The target is a putative pre-16S rRNA nuclease from Bacteria candidate phyla.

Target sequence: MSSSNILALDVGEVRVGVARANNIARIAEPLSTLEVSETIYDDIKSLVEQHDCAVVVVGLPRNMRGEETAQSVRIRAFVGELKQALAVPIVFQDESLTSVKAEQSLQQRKTGYNKGDVDALAAVYILEDYLATSESK

Starting minibinder: SPLEIMAAAYARFEANAERQLARIERRRAEGGDPEEVDQMERITRELRVSTKRRYRRRRREELRRRRRERAAA

In silico complex, binder last:
């Protein structure tokens, strides 16, 4: 089995939280947080290359009924642009809106200026869900 | 706080690493391919070491930053 990495993104309007897992060890860990700017797609491409990633996982929020939200529409548009920059596939991971976003909100209020660590941790949760789902074949 | 978030992330990582090492040992006991199982263990243990080192470095940097902020106040 070839060793490669899986990169996960928690795409926000201002920042993108990033997590990574090795496909063999399958342990998600926070990697970094990127500022959204005109270079965001190239910044993500650089991380994919630097960490030898074979796939990028993007969290896709939904309501309790599995319906699109304004946030999920925005994320799909973001991924549309990102696909043009990347040479590896991008996969969506449906996420519980109530668990991930509620935790991010609470931690942001409690931590103030360290929002980057919160965003990277949210990406870890996305990646853990992906790893759990992909193992049950 | 930033220190609490970092500690929680590291604790979660460590718990996951222990579970993964237990899974690897079960696969070995069940007759898994020795080369694959050895690779899984090696990569997992190396990641554990590097993650602990990175966590300790980040914690030191945050403590230094707080000290500088208090000294500048």
């Amino acid at each position: 089995m070839s060793s490669s990495n899986i990169l996960a993104l928690d795409v926000g309007e201002v920042r993108v939280g990033v997590a990574r897992a090795n496909n063999i060890a399958r342990i998600a860990e926070p990697l970094s947080t990127l500022e959204v700017s005109e270079t965001i797609y190239d910044d993500i491409k650089s991380l994919v290359e630097q960490h030898d990633c074979a796939v990028v996982v993007v969290g896709l929020p939904r309501n309790m009924r599995g319906e699109e939200t304004a946030q999920s529409v925005r994320i799909r548009a973001f991924v549309g642009e990102l696909k043009q920059a990347l040479a590896v596939p991008i996969v969506f991971q449906d996420e519980s809106l109530t668990s991930v976003k509620a935790e991010q909100s609470l931690q942001q209020r409690k931590t103030g200026y360290n929002k980057g660590d919160v965003d990277a941790l949210a990406a870890v949760y996305i990646l853990e869900d992906y790893l759990a789902t992909s193992e049950s074949k | 706080s930033p220190l609490e978030i970092m500690a929680a992330a590291y604790a979660r990582f460590e718990a996951n690493a222990e579970r993964q090492l237990a899974r690897i040992e079960r696969r070995r006991a069940e007759g898994g391919d020795p080369e694959e199982v050895d690779q899984m263990e090696r990569i997992t243990r190396e990641l554990r070491v590097s993650t602990k080192r990175r966590y300790r470095r980040r914690r030191r940097e945050e403590l230094r930053r707080r000290r500088r902020e208090r000294a500048a106040a």

All structures and binding effects described here came from computation, not experiment.

## Step 1: position 27

The binder was mutated from R to K at position 27, in helix 1, and predicted binding was essentially unchanged. The exchange kept a long, positive side chain. Neither version had a reliable placement on the target, and the starting design remained the reference.

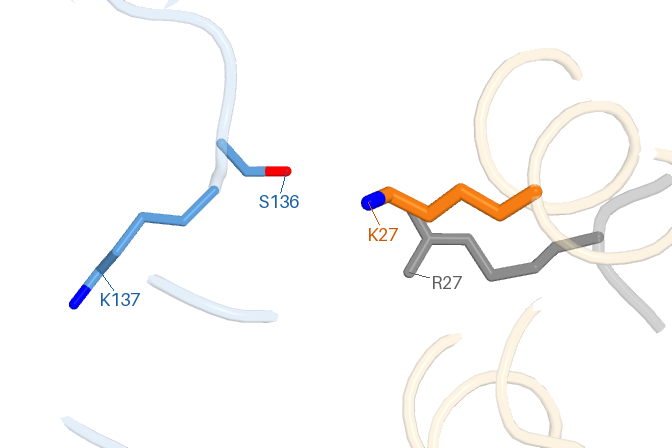
R to K at position 27 near target S136 and K137, with the old side chain gray, the new one orange and target residues blue. In every panel, a dashed line is a polar contact in that particular model; only those that persist from model to model count as bonds in the text.

## Step 2: positions 20, 40, 43 and 46

Q to F at position 20 came with M to A at 40, I to A at 43 and E to A at 46. Predicted binding stayed about the same. The variant did adopt a defined pose: F20 lay against target P30, D117, A120 and L121, A40 grazed V118 and L121, and A43 made a backbone hydrogen bond with target Y125. These contacts brought no clear advantage, and the reference was kept.

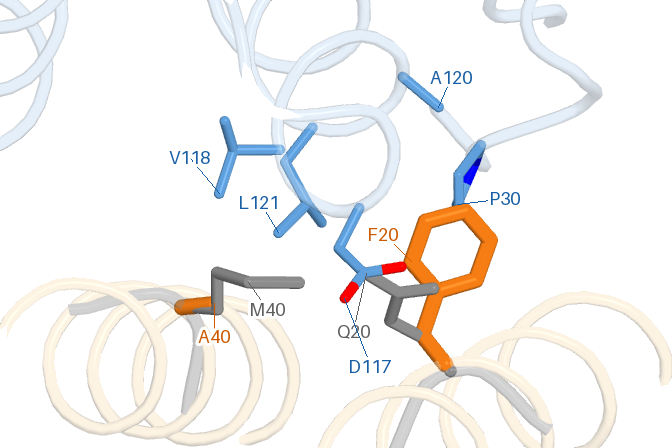
Q to F at 20 and M to A at 40 by target P30, D117 and L121, with the old binder overlaid on the new pose.

## Step 3: positions 39, 40, 43 and 46

Helix 2 received Q to S at position 39, M to S at 40, I to A at 43 and E to A at 46. Together they reduced predicted binding and were dropped. Shorter side chains offer less packing surface, but with neither design convincingly docked, contacts could not explain the result.

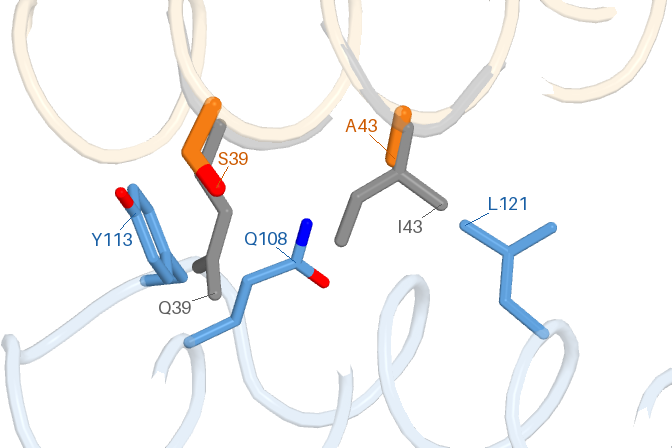
I to A at 43 and Q to S at 39 near target Q108, Y113 and L121, with the old binder overlaid on the new pose.

## Step 4: positions 2 and 20

With P to V at position 2 and Q to R at position 20, both in helix 1, predicted binding improved. A defined pose emerged, in which binder R20 hydrogen-bonded to the backbone of target I24 and A25 and rested along A25, R26 and I27. V2 only brushed target K115.

Arginine plausibly suits this loop because its tip can donate hydrogen bonds to backbone carbonyls while its long stem packs against nonpolar groups. The mutations were not separated, and both entered the new reference.

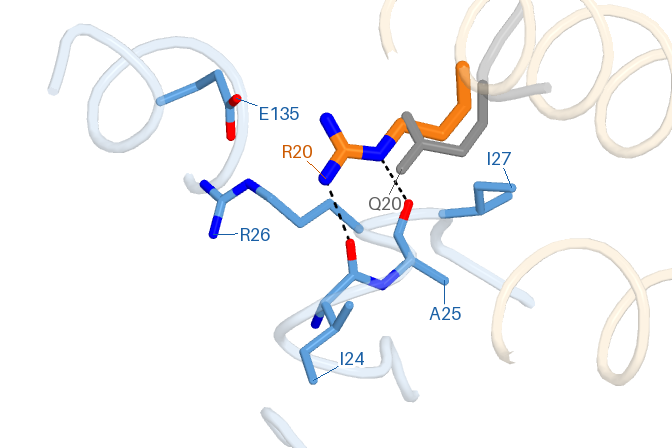
Q to R at 20 beside target I24, A25, R26, I27 and E135.

## Step 5: position 6

Changing M to H at position 6, in helix 1, greatly improved predicted binding. Neither side chain held a consistent contact with the target, so the contacts did not account for the gain. H6 was carried forward.

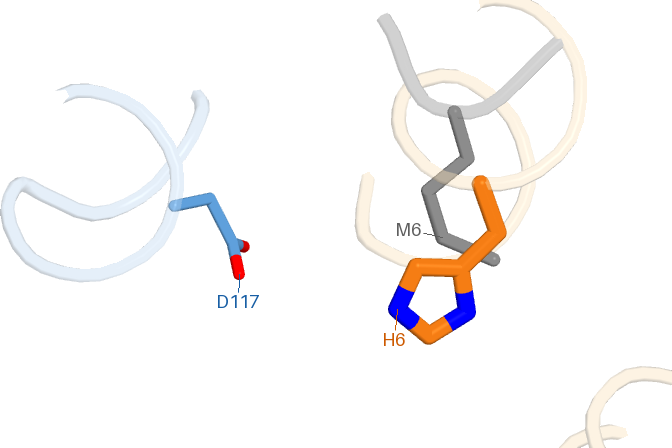
M to H at 6 near target D117.

## Step 6: positions 9, 13, 36 and 47

This step combined A to G at position 9, F to Y at 13, E to D at 36 and L to I at 47. Predicted binding was reduced, and the reference stayed.

Binder Y13 kept phenylalanine's contacts with target I27 and E29 and added A28. Position 47 shifted from target I27 to N22 and A25, position 9 traded a faint contact with P30 for one with L121, and position 36 remained unengaged. Glycine tends to destabilize helices, a possible cost, but no mutation could be singled out.

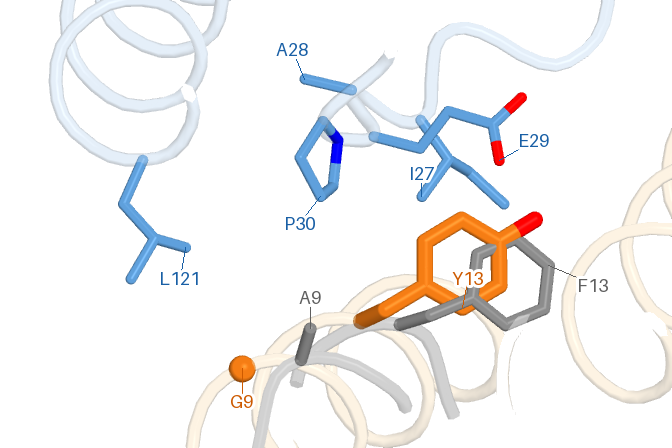
F to Y at 13 and A to G at 9, with target I27, A28, E29, P30 and L121.

## Step 7: positions 17 and 54

A to S at position 17 and R to Y at position 54 sharply reduced predicted binding. In the reference, A17 lightly touched target I27, and R54 of helix 2 formed a salt bridge with target E29, despite lying near the positive target R20. The variant had no dependable pose and was discarded. Tyrosine cannot supply that bridge, which may have contributed.

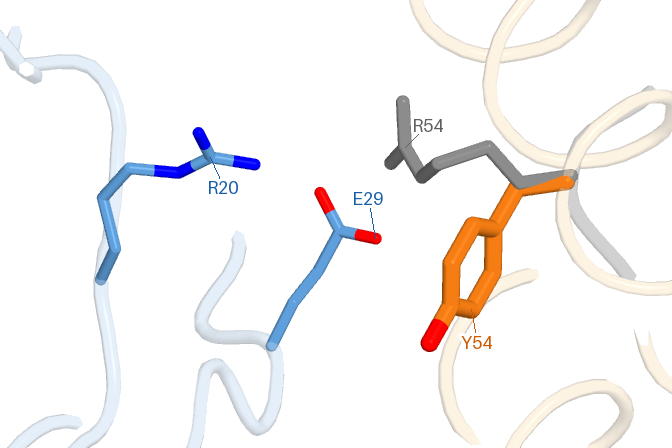
R to Y at 54 by target R20 and E29, with the variant overlaid on the earlier pose.

## Step 8: positions 13 and 36

After F to L at position 13 and E to R at position 36, predicted binding was much reduced. The F13 ring had lain against target I27 and E29, whereas E36 had no lasting partner. The variant no longer docked reliably and was set aside. Leucine may have covered that surface less well than a flat ring, though the charge reversal could also have mattered.

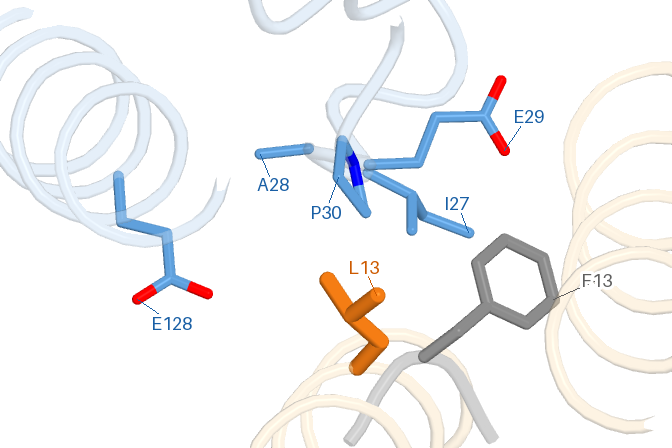
F to L at 13 beside target I27, A28, E29, P30 and E128.

## Step 9: positions 20 and 44

R to E at position 20 was paired with T to L at position 44, and predicted binding was strongly reduced. Besides gripping the target loop near the like-charged R26, binder R20 had formed a salt bridge with target E135. T44 had just reached target A25 and I27.

Glutamate cannot normally donate hydrogen bonds and would repel E135, while leucine might crowd the loop. Either could explain why the pose became uncertain. Neither mutation was kept.

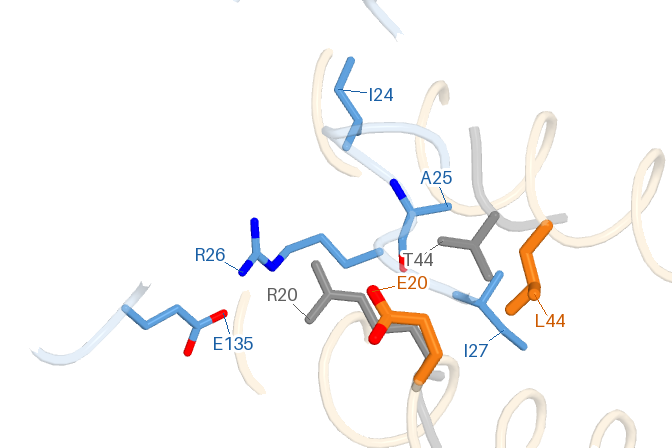
R to E at 20 and T to L at 44, with target I24, A25, R26, I27 and E135.

## Step 10: positions 5 and 20

The mutations I to V at position 5 and R to Y at position 20 left predicted binding far lower. Binder I5 had packed against target Y113 and D117, which the shorter valine might reach less easily. Tyrosine lacked the charge and flexible reach that arginine had brought to the target loop. No clear pose remained, and the reference stood.

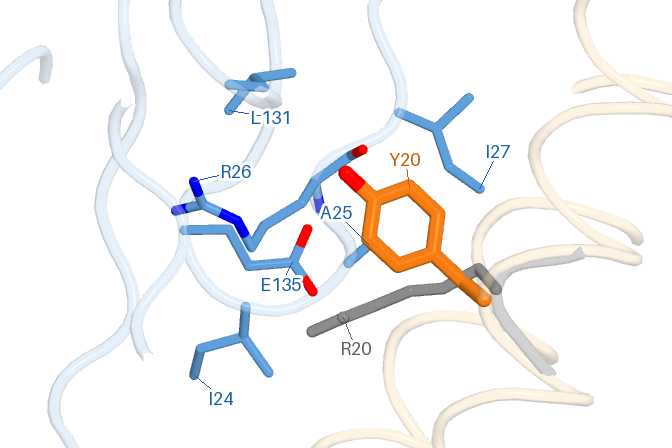
R to Y at 20 by target I24 to I27, L131 and E135, with the variant overlaid on the earlier pose.

## Step 11: positions 12 and 51

Next came R to K at position 12 and T to M at position 51, which reduced predicted binding substantially. Binder R12 had rested on target Y125 and formed a salt bridge with E128, while T51 had hydrogen-bonded to target E29. Lysine keeps the charge but lacks arginine's flat tip, and methionine has no hydroxyl. Either loss might underlie the variant's uncertain placement, and both mutations were dropped.

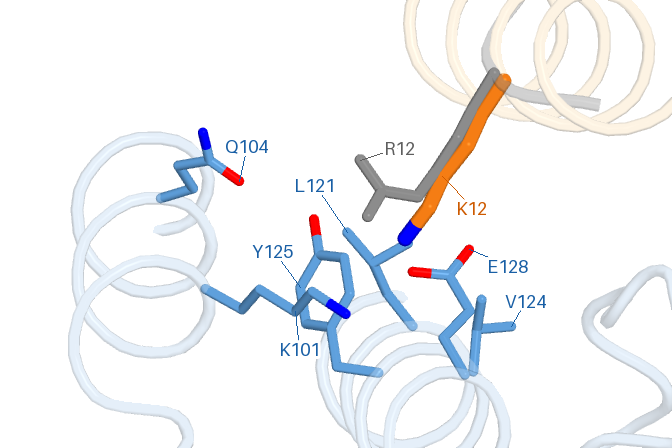
R to K at 12 by target L121, V124, Y125 and E128, with the variant overlaid on the earlier pose.

## Step 12: positions 13 and 20

Combining F to L at position 13 with R to F at position 20 brought a large reduction in predicted binding. Both original residues had packed against target I27, and the phenylalanine at 20 could not replace arginine's hydrogen bonds. The variant lacked a trustworthy pose and was abandoned. Nonpolar bulk alone seemed insufficient here, although the two effects were not separated.

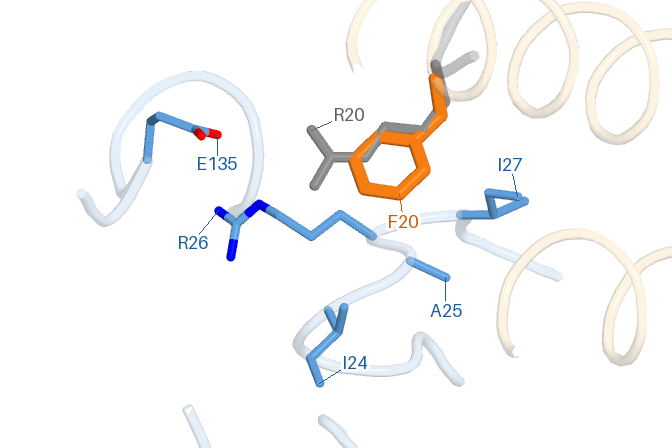
R to F at 20 beside target I24, A25, R26, I27 and E135.

## Step 13: position 13

On its own, F to Y at position 13 improved predicted binding. The ring still lay against target I27 and E29, while binder L47 moved from target I27 to N22. No hydrogen bond appeared for the added hydroxyl, so the gain may have reflected a small adjustment in fit. Y13 joined the reference, and its effect suggested that the loss in step 6 involved the accompanying mutations.

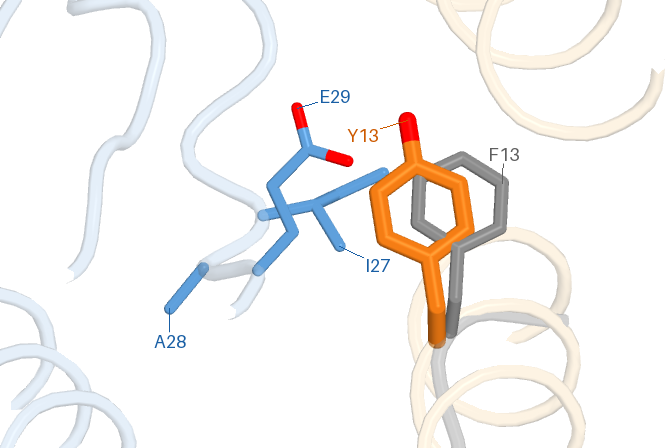
F to Y at 13 with target I27, A28 and E29.

## Step 14: positions 17 and 51

When A to R at position 17 accompanied T to Y at position 51, predicted binding was severely reduced. Small side chains, one skimming target I27 and the other hydrogen-bonding to target E29, had given way to large ones. Crowding was a plausible cause, but the variant's pose was too uncertain to show it. The reference was retained.

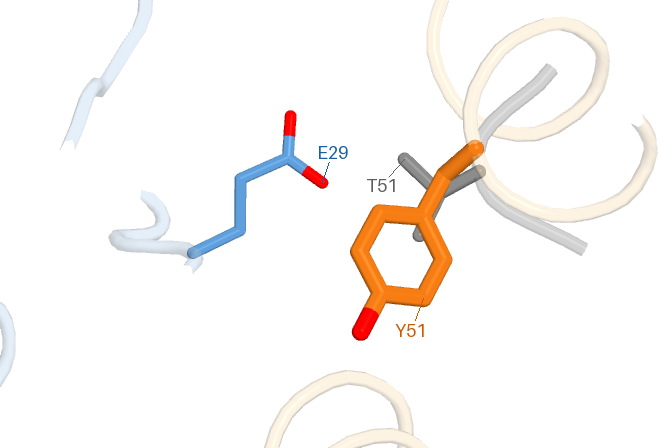
T to Y at 51 by target E29, with the variant overlaid on the earlier pose.

## Step 15: positions 13, 16, 17 and 54

The mutations were Y to E at position 13, N to V at 16, A to Y at 17 and R to Q at 54. Predicted binding was greatly reduced. They removed the ring lying on target I27 and E29, the side chain that hydrogen-bonded to target E128 and the charge that paired with E29, while adding bulk near I27. Binder E13 might also have repelled target E29. The variant found no settled pose and was not kept.

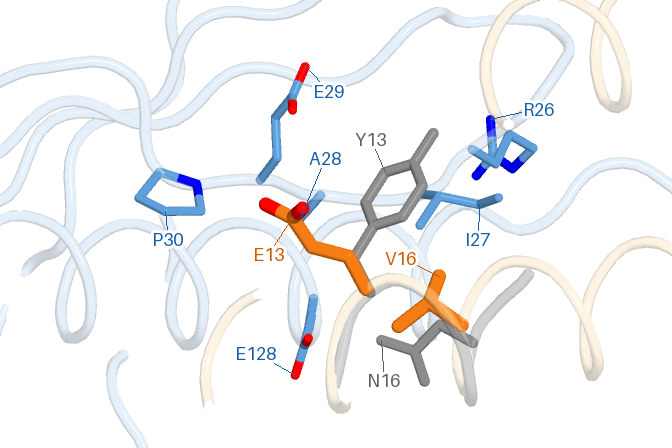
Y to E at 13 and N to V at 16 by target R26 to P30 and E128, with the variant overlaid on the earlier pose.

## Step 16: position 6

Reverting H to M at position 6 made no appreciable difference to predicted binding. Each residue made only glancing contact with target D117. Histidine's advantage in step 5 thus did not recur in this background, for reasons the contacts left unclear. The reference still carried H6.

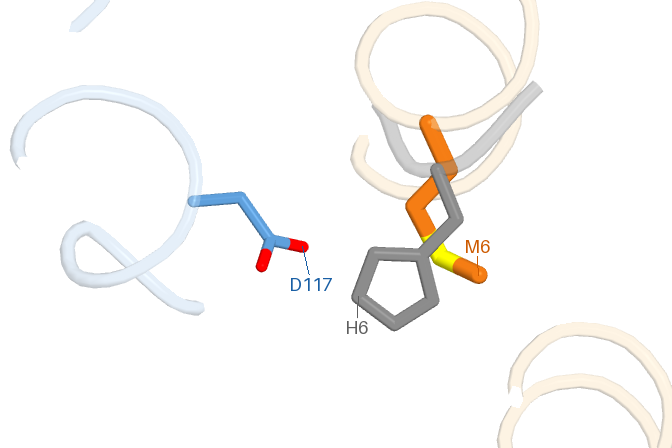
H to M at 6 near target D117.

## Step 17: positions 6, 43, 47 and 48

H to M at position 6 was joined by I to V at 43, L to E at 47 and R to M at 48. This set improved predicted binding and became the reference.

Binder E47 kept leucine's contact with target N22, added A25 and formed a salt bridge with target R20, despite the nearby negative E29. V43 packed against target I24 as isoleucine had, while M6 and M48 had no persistent contacts. Elsewhere, binder Y13 gained packing against target A28, T44 against A25 and T51 against E29. The salt bridge was an attractive explanation, but E47 was never tested alone.

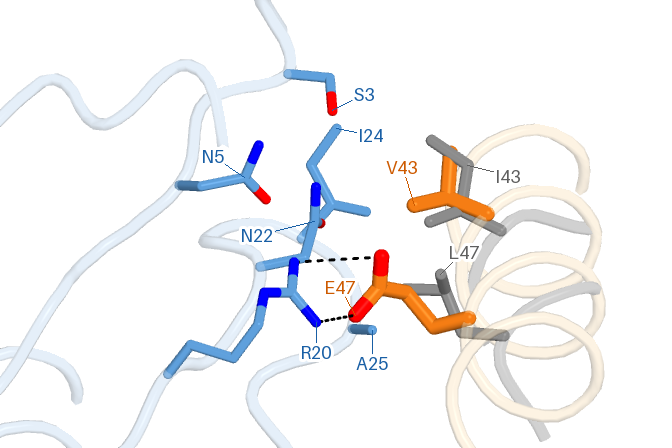
L to E at 47 and I to V at 43, with target R20, N22, I24 and A25.

## What the predictions favor

The design from step 17 was the best overall, with a confidently modelled interface and far better predicted binding than the start.

Final minibinder: SVLEIMAAAYARYEANAERRLARIERRRAEGGDPEEVDQMERVTREEMVSTKRRYRRRRREELRRRRRERAAA

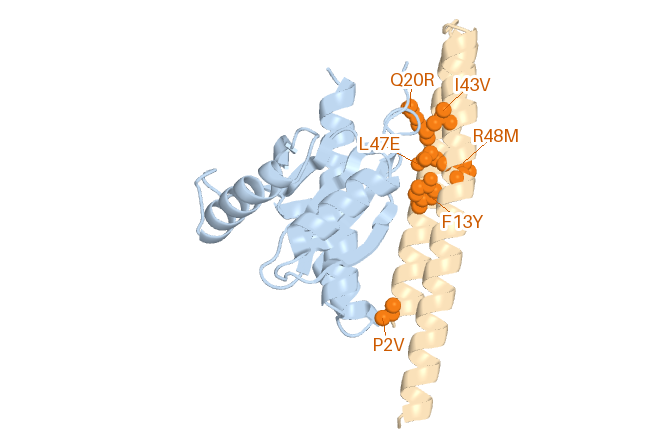
The final complex, with the target pale blue, the binder pale orange and side chains differing from the start as orange spheres.

The interface centered on the target stretch from R20 to E29. In binder helix 1, the predictions favored arginine at 20 for the loop backbone and an aromatic ring at 13 over target I27 to E29, with tyrosine preferred to phenylalanine. R12 engaged target Y125 and E128, and I5 packed against target T111 and D117.

In helix 2, Q39, M40 and V43 covered target I24, with Q39 also hydrogen-bonding to the backbone of target M1, and T44 lay against target A25. The favored polar arrangement matched the target's neighboring charges: an acid at 47 for target R20, and a small hydroxyl-bearing residue at 51 and arginine at 54 for target E29.

Variants fared poorly when they replaced arginine at 12, 20 or 54, removed the ring at 13, or enlarged positions 17 or 51. Each carried several mutations, so these are cautions about single positions, not isolated effects. Overall, the predictions favored close packing around the target loop, supported by backbone hydrogen bonds and complementary charges.